# Reading an antibody interface on a DUF7344 protein

An acidic glutamate marks this site, sitting in a short loop between a helix and a strand. The target is a DUF7344 domain-containing protein from Haloferacaceae, possibly just one domain of it, and the binder is an antibody Fv. All structures here, and all verdicts on whether binding rises, falls or holds, come from computation rather than experiment.

Target: MAAQGHSGTNRNRVQRVQDVLGDPRRRRVLRELADLPTEQVDFETLADRVAQTAPTDRERLASDLHHIHLPKLADLGVITYDAKHRTITHHTCRVADVLALASEALEHTR

Starting design: VH: QVQLQQSRAELARPGASVKMSCKASGYDFTDHHMQWVKQRPGQALEWIGYINFGNGATKNNQKFKDKATLTADKSSSTAYMQLSSLTSDDSAVYYCARTDDRYGYWGQGTTLTVSS VL: DIVLTQSPAILSVTPGDSVSLSCRASQSVVRSLHWYQQRSHESPRLLITYASQLGSGIPSRFSGNGSGTDFTLNINSVETEDFGMYFCQQSADAPVTFGGGTKLEIK

Predicted structure:
């Protein structure tokens, strides 16, 4: 039966989610993506929206988005980052799945 | 290949409701939004809102909040828009669209005529 | 709401002319500005996305430039199939909004 494989896989995935989404900057990126009227946005528009509430200057923020935050979110599967066309696609259903998994795992951490 | 096939033209009386459809061809539509757009003759396009096929989440232009209800059926890959309490101002061509990336997929439009 | 103002409203040209159409946004949309063509009785057709990226299958005589609030669609050597309406659209903020259009007509 595959029940035990499910439990182990979920714990590893929860740890990855906690590692990536434990950073408030990455959570802010997802919040800004959710507020957009379309599933896709260009890099500069996203950077400008995040910069409006960030304490970091625009140039450093853009560098961090490109090199750190967007790649980590893409590795989690919640976005697709096309660096060639400089566009980000938000996968809203995958975010909901990821958050539901994290909530279920918290019930099991006792 | 993505194709968006919309339902046939509708003729309605003031005060009625209509429900029009947009059938998407393709299996990977669960992560995509379907946009709805209104165009009155000789006027600019107006964004109505979108629905996400995968989870049914919607975002509506506040102007259409009480006019348009967006739903979707994942099993048939079909999005629906219901327009309520029709007036002559609702007479227009309505488009469904997926405007992500460089491809811009649009349905052929559904014409709604509201007359007494 | 972000207002997109297109000019001119009507542009009369002879095939072979090169033209520029303007779209100005009431606030910065950065590069989230897109151009569409709509011929009589047809659906909109994407020409340019994100200010300057050519849509799939669109002839290279079409080009776009600009960022922030001022955007231009260029058509080099207008062909007879190019006559019709041209709209800009922004996707930087909700609600999505469209310009009023420029009608490209034969002189």
């Amino acid at each position: 039966m595959a029940a035990q494989g499910h439990s182990g896989t979920n714990r590893n995935r929860v740890q990855r989610v906690q590692d990536v989404l434990g950073d408030p900057r990455r959570r802010r990126v997802l919040r800004e993506l959710a507020d957009l009227p379309t599933e896709q946005v260009d890099f500069e528009t996203l950077a400008d929206r995040v910069a409006q509430t960030a304490p970091t200057d625009r140039e450093r923020l853009a560098s961090d988005l490109h090199h750190i935050h967007l790649p980590k979110l893409a590795d989690l599967g919640v976005i697709t980052y096309d660096a060639k066309h400089r566009t980000i696609t938000h996968h809203t259903c995958r975010v909901a799945d990821v958050l539901a998994l994290a909530s279920e795992a918290l019930e099991h951490t006792r | 290949q993505v194709q968006l096939q919309q339902s046939r033209a509708e003729l309605a009386r003031p005060g009625a409701s209509v429900k029009m459809s947009c059938k998407a061809s393709g299996y990977d539509f669960t992560d995509h939004h379907m946009q709805w757009v209104k165009q009155r003759p000789g006027q600019a396009l107006e964004w109505i809102g979108y629905i996400n096929f995968g989870n049914g989440a919607t975002k509506n232009n506040q102007k259409f909040k009480d006019k348009a209800t967006l739903t979707a059926d994942k099993s048939s890959s079909t999005a629906y828009m219901q327009l309520s309490s029709l007036t002559s101002d609702d007479s227009a061509v309505y488009y469904c669209a997926r405007t992500d990336d460089r491809y811009g997929y649009w349905g052929q439009g559904t014409t709604l005529t509201v007359s007494s | 709401d972000i207002v997109l103002t297109q000019s001119p409203a009507i542009l009369s040209v002879t095939p072979g002319d090169s033209v520029s159409l303007s779209c100005r946004a009431s606030q910065s949309v950065v590069r989230s500005l897109h151009w569409y063509q709509q011929r009589s009785h047809e659906s909109p057709r994407l020409l340019i996305t994100y200010a300057s990226q050519l849509g799939s299958g669109i002839p290279s005589r079409f080009s776009g430039n600009g960022s922030g609030t001022d955007f231009t669609l260029n058509i080099n050597s207008v062909e007879t199939e190019d006559f019709g309406m041209y709209f800009c659209q922004q996707s930087a903020d909700a609600p999505v909004t469209f310009g009023g259009g420029t009608k490209l007509e034969i002189k």

H: marks heavy-chain residues and L: light-chain residues; target residues, such as that glutamate, E39, have no prefix. Numbering is sequential along each chain, not an antibody scheme. Each mutant is made from the running best and compared with it.

## Mutant 1

What does H:D101N, in CDR-H3, do?

Result: The mutant is more likely to bind, by the model, and becomes the running best. Both side chains only graze Q40, so contacts do not explain the gain. Shedding a negative charge near an acidic surface may help.

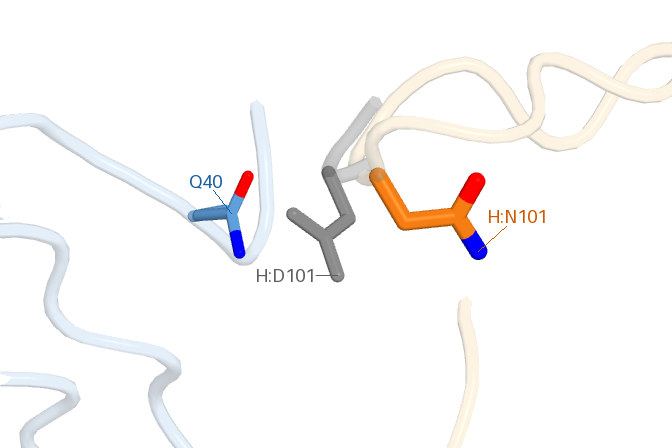
H:D101N beside Q40, with the old side chain gray, the new one orange and target residues blue. Each close-up shows one of several predicted models, with close polar atoms joined by dashes; the description keeps to bonds found in a majority of the models.

## Mutant 2

How does L:S91V, in CDR-L3, fare?

Result: Predicted binding becomes more likely, and the mutation is kept. Serine only brushes L36, P37 and T38, whereas valine rests against T38. A branched, nonpolar side chain probably fills this space better.

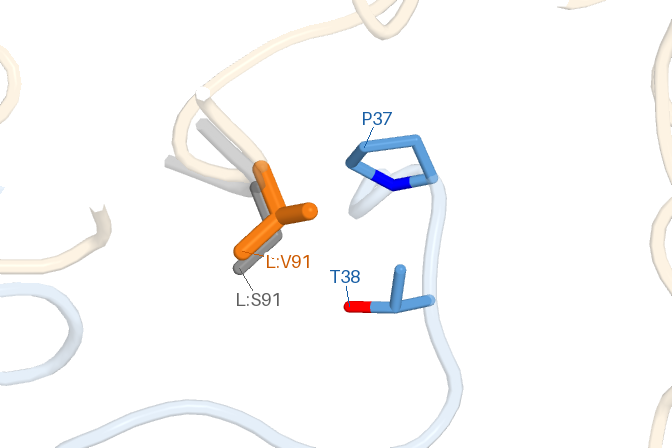
L:S91V with P37 and T38.

## Mutant 3

What follows from H:K59I, in CDR-H2?

Result: The model finds binding far less likely, so lysine stays. Its hydrogen bond to the backbone of D35, at the end of a helix, is something isoleucine cannot supply. Slight contact with L36 and P37 and a new hydrogen bond from H:H33 to E39 apparently fail to compensate.

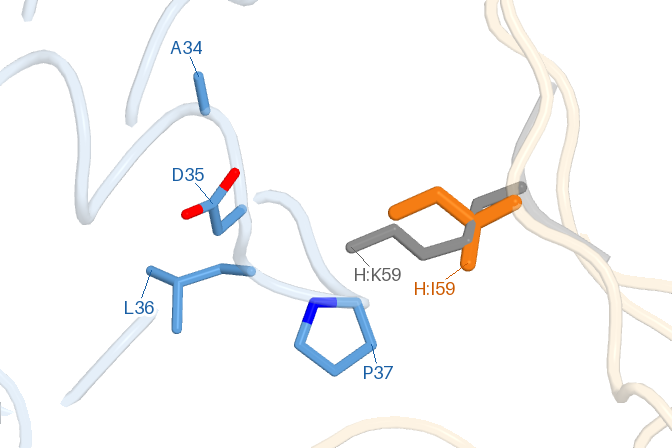
H:K59I with A34, D35, L36 and P37.

## Mutant 4

What is the effect of H:H32A, in CDR-H1?

Result: The modelled chance of binding is about the same, and the running best stands. Histidine lies against E39 and hydrogen-bonds to it, while alanine hardly reaches it. That bond seems dispensable, perhaps because E39 has other partners.

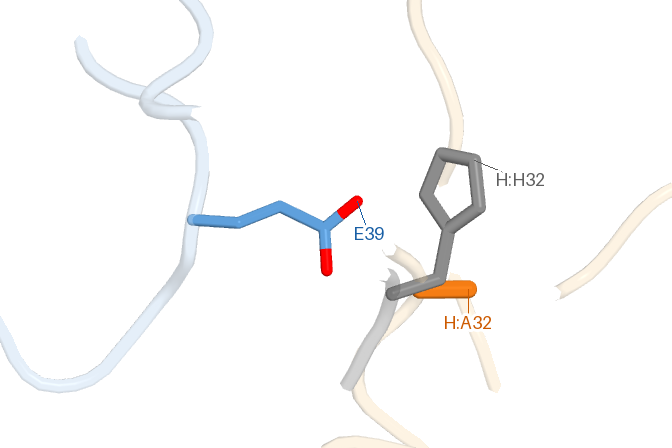
H:H32A beside E39.

## Mutant 5

How does H:K59W + L:V29N, in CDR-H2 and CDR-L1, compare?

Result: This pair is far less likely to bind, by the model, and is dropped. The bond to the D35 backbone disappears, as does the faint contact of L:V29 with T45; neither replacement touches the target steadily. Mutant 3 suggests that losing lysine could suffice, though the two effects are not separated.

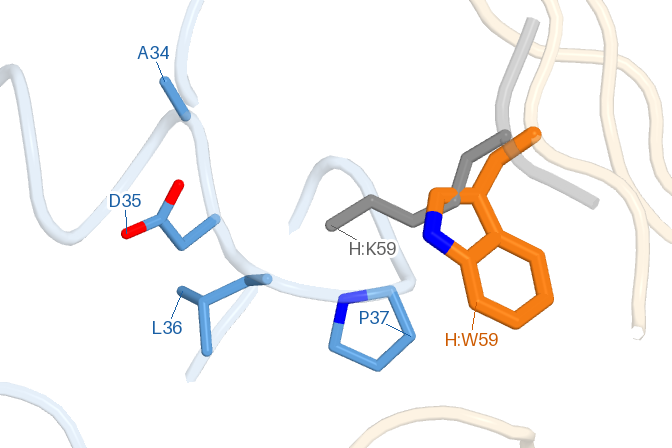
H:K59W with A34, D35, L36 and P37.

## Mutant 6

What happens with H:D31S + H:H32L, both in CDR-H1?

Result: Binding is predicted to be less likely, and neither mutation is kept. In the running best, H:D31 sits against H91 and C93 and hydrogen-bonds to the backbone of T92 and C93. Serine merely skims E39, and leucine makes no lasting contact.

E39 also changes partners, losing H:H33 and its salt bridge with H:R98 while gaining H:Y50 and H:N52. H:K59 picks up a bond to the A34 backbone. This suggests a shifted pose that cannot be pinned on either mutation alone.

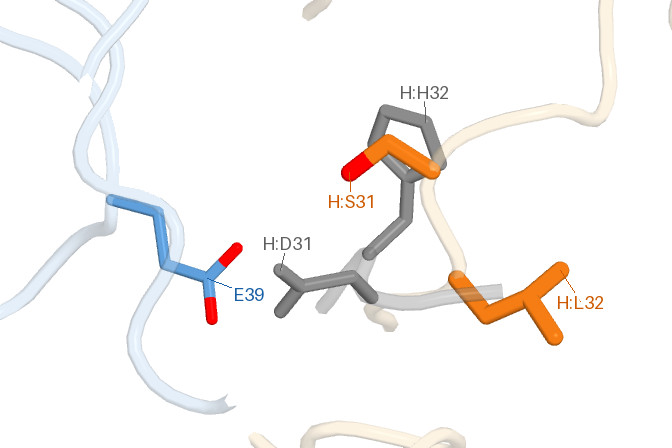
H:D31S + H:H32L near E39, with the old binder laid onto the new pose.

## Mutant 7

Where does L:Y50Q, in CDR-L2, lead?

Result: The mutant is far less likely to bind in the model and is set aside. Tyrosine covers the strand residues Q40, V41, D42 and T87 and hydrogen-bonds to the side chain and backbone of Q40. Glutamine retains only D42 and adds a bond to T45. L:V30 also loses E44, and L:S32 its bond to D42, so the cost may reflect both lost coverage and disturbed neighbors.

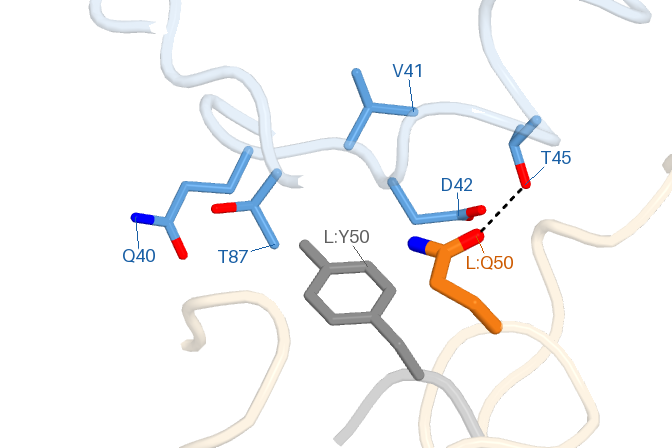
L:Y50Q with Q40, V41, D42, T45 and T87.

## Mutant 8

What comes of H:G54H, in CDR-H2?

Result: By the model, binding is less likely, so glycine remains. Histidine presses on C93, which glycine scarcely reaches, but H:N55 loses its own contact there. The ring seems to trade one contact for another and may strain the loop.

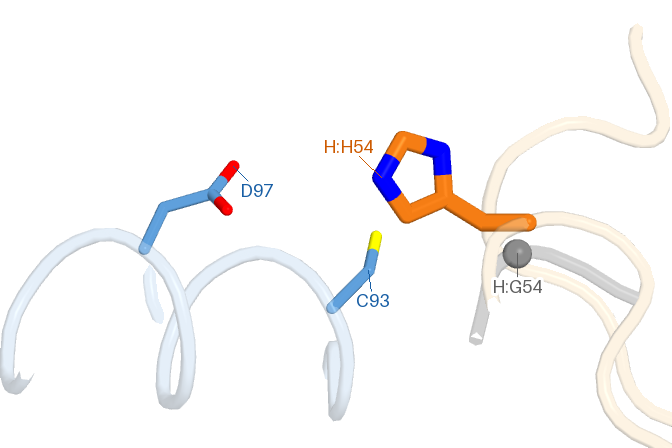
H:G54H with C93 and D97.

## Mutant 9

What does H:D31M do?

Result: The predicted likelihood of binding falls, leaving the running best unchanged. Methionine lies against H91, C93 and R94 but lacks aspartate's bonds to the T92 and C93 backbone. Nonpolar contact appears a poor substitute at this helix start, where backbone NH groups typically welcome a carboxylate.

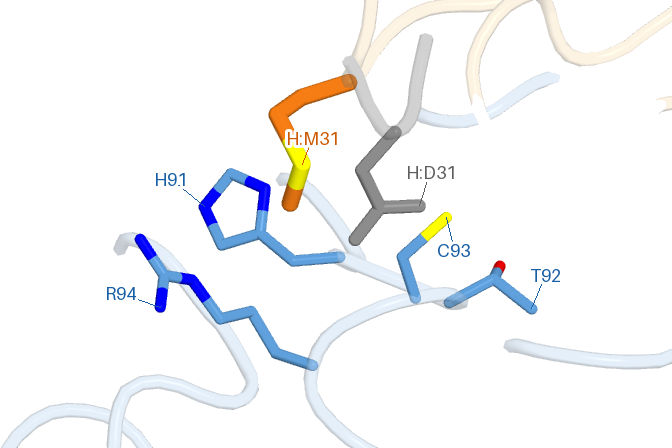
H:D31M with H91, T92, C93 and R94.

## Mutant 10

How does H:T99Y + L:Y50S, in CDR-H3 and CDR-L2, fare?

Result: The pair is about as likely to bind, by the model, and is not adopted. Serine gives up the tyrosine's hold on the strand and only grazes D42. Meanwhile, H:Y99 settles against T38, where threonine just brushed E39, and H:H33 gains T38 too. These gains may offset the loss, or serine may be less disruptive than glutamine; the pair cannot tell us which.

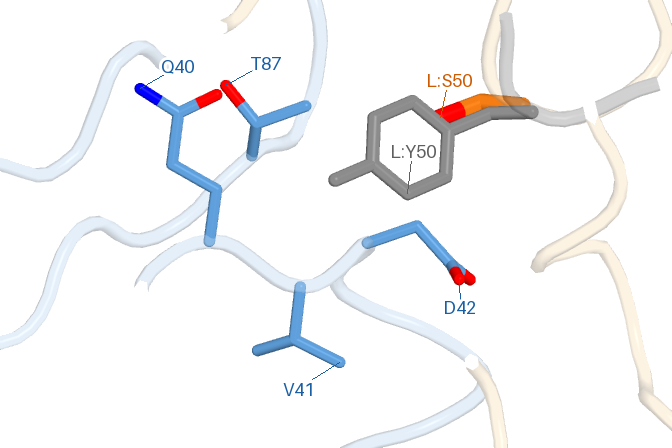
L:Y50S with Q40, V41, D42 and T87.

## Mutant 11

What follows from H:D31V?

Result: Valine leaves the design less likely to bind in the model, so aspartate stays. The backbone hydrogen bonds vanish, and only a glancing contact with C93 remains. Every replacement tried here loses those bonds, which points to their importance.

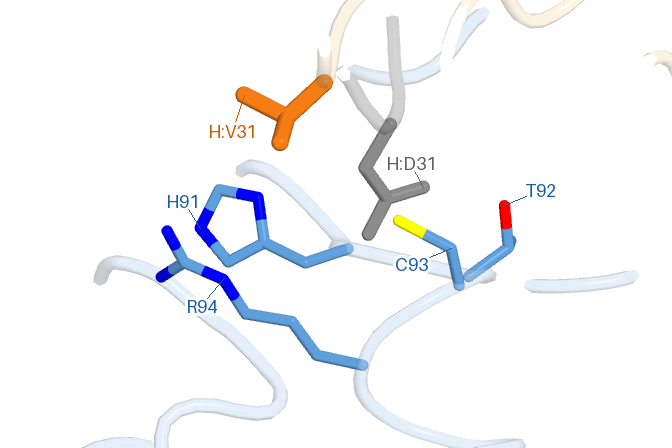
H:D31V with H91, T92, C93 and R94.

## Mutant 12

What is the effect of H:R98Y + L:V30A, in CDR-H3 and CDR-L1?

Result: The model makes this pair more likely to bind, and it becomes the running best. The salt bridge from H:R98 to E39 gives way to a faint touch, and alanine keeps E44 and T45 but loses D48. Elsewhere, H:H33 gains contact with T38 and L:A94 with P37. Closer seating on the target loop could explain the gain, but neither mutation can be credited alone.

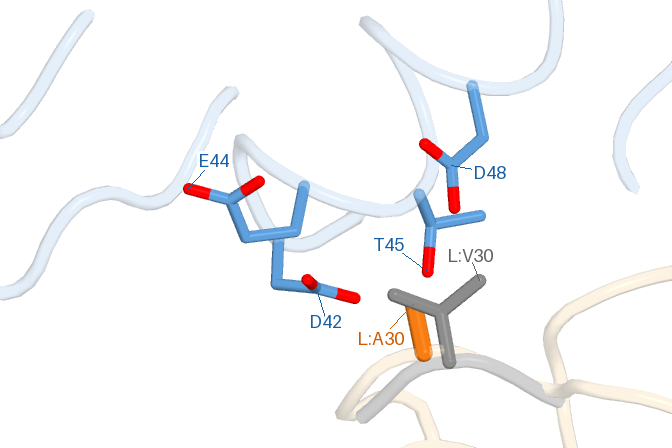
L:V30A with D42, E44, T45 and D48.

## Mutant 13

How does H:Y98N compare?

Result: Predicted binding is essentially unchanged, and tyrosine is retained. Asparagine loses the already slight contact with E39, so the ring seems to contribute little. H:D100 now meets T38 and bonds to the E39 backbone, but also brings its negative charge close to that glutamate.

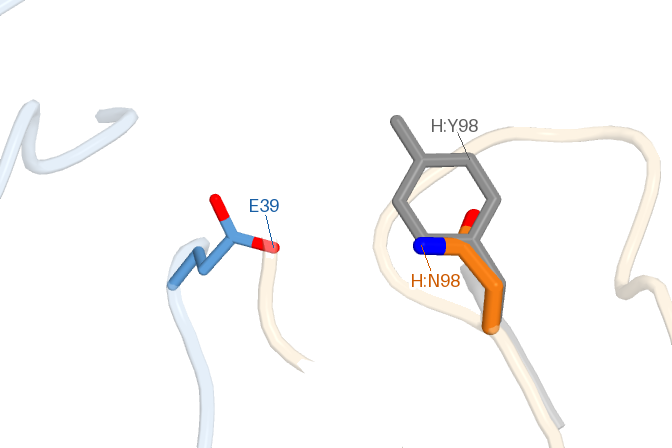
H:Y98N beside E39.

## Mutant 14

What happens with H:H33R + H:D100H, in CDR-H1 and CDR-H3?

Result: Binding is more likely, by the model, and both mutations join the running best. Arginine preserves histidine's contacts with T38 and E39, including the main-chain hydrogen bond to E39. It adds bonds to the backbones of L33, L36 and T38, and to H90 and T92. Its long, donor-rich side chain plausibly suits these exposed carbonyls.

H:H100 rests on T89, where aspartate had no stable contact, and removes a negative charge. H:Y98 also gains packing with E39, and L:R31 with D42. Each mutation's share is unresolved.

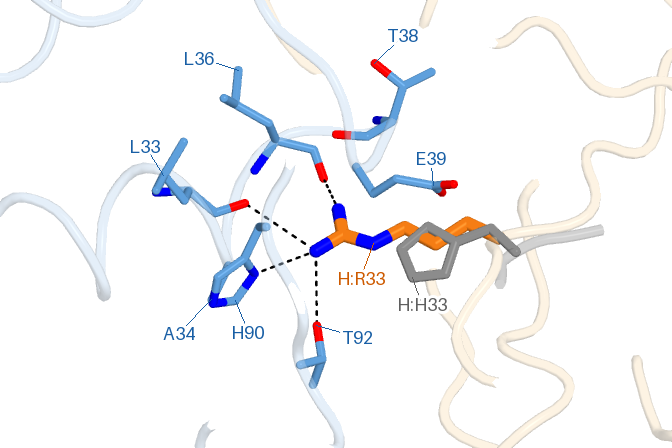
H:H33R with L33, A34, L36, T38, E39, H90 and T92.

## Mutant 15

What does H:Y98R do?

Result: The computed chance of binding holds about level, so tyrosine stays. Arginine replaces tyrosine's packing and hydrogen bond to E39 with a salt bridge, while H:H32 loses its bond to E39 and L:A94 its contact with P37. Position 98 appears tolerant, with no clear reward for the charge pair.

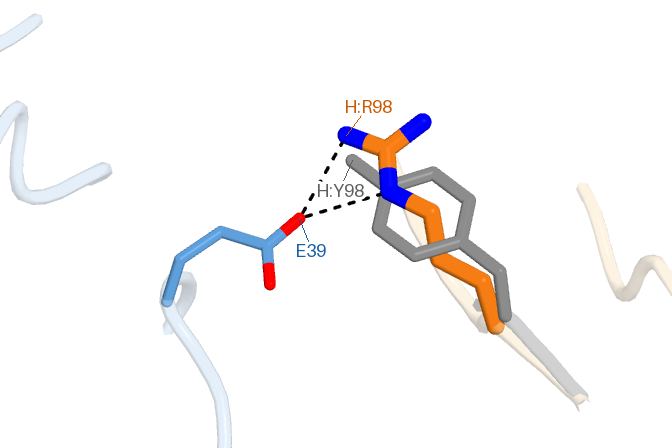
H:Y98R beside E39.

## What this target wants

The overall best is mutant 14, carrying H:H33R + H:R98Y + H:D100H + H:D101N + L:V30A + L:S91V. By the model, it is far more likely to bind than the start, and its predicted interface is confident.

Final design: VH: QVQLQQSRAELARPGASVKMSCKASGYDFTDHRMQWVKQRPGQALEWIGYINFGNGATKNNQKFKDKATLTADKSSSTAYMQLSSLTSDDSAVYYCAYTHNRYGYWGQGTTLTVSS VL: DIVLTQSPAILSVTPGDSVSLSCRASQSVARSLHWYQQRSHESPRLLITYASQLGSGIPSRFSGNGSGTDFTLNINSVETEDFGMYFCQQVADAPVTFGGGTKLEIK

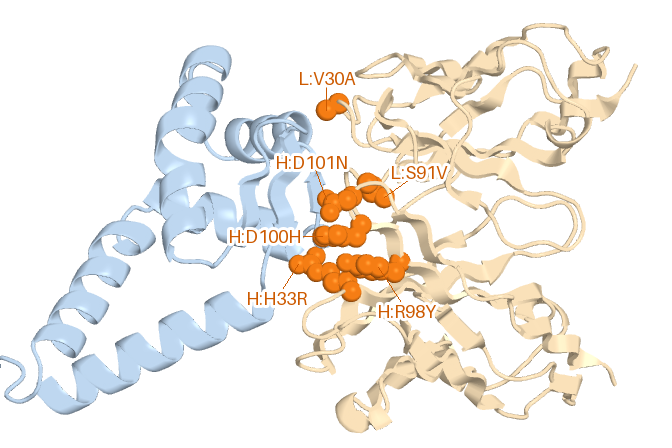
The whole final complex, target pale blue and binder pale orange, with side chains that differ from the start as orange spheres.

The predictions favor polar side chains that reach the target's backbone: H:K59 at D35, H:D31 at T92 and C93, and H:R33 along L33 to T38. Around P37 and T38 they favor close packing, from L:V91 and the untested H:W47, H:Y50 and L:V96. L:Y50 supplies an aromatic cover for the Q40–D42 strand, though serine is tolerated alongside H:T99Y.

Uncharged residues at H:101 and, less certainly, H:100 suit the acidic surface. H:32 and H:98 allow some variety despite contacting E39. The predictions argue against nonpolar replacements at H:31 or H:59, histidine at H:54 and glutamine at L:50.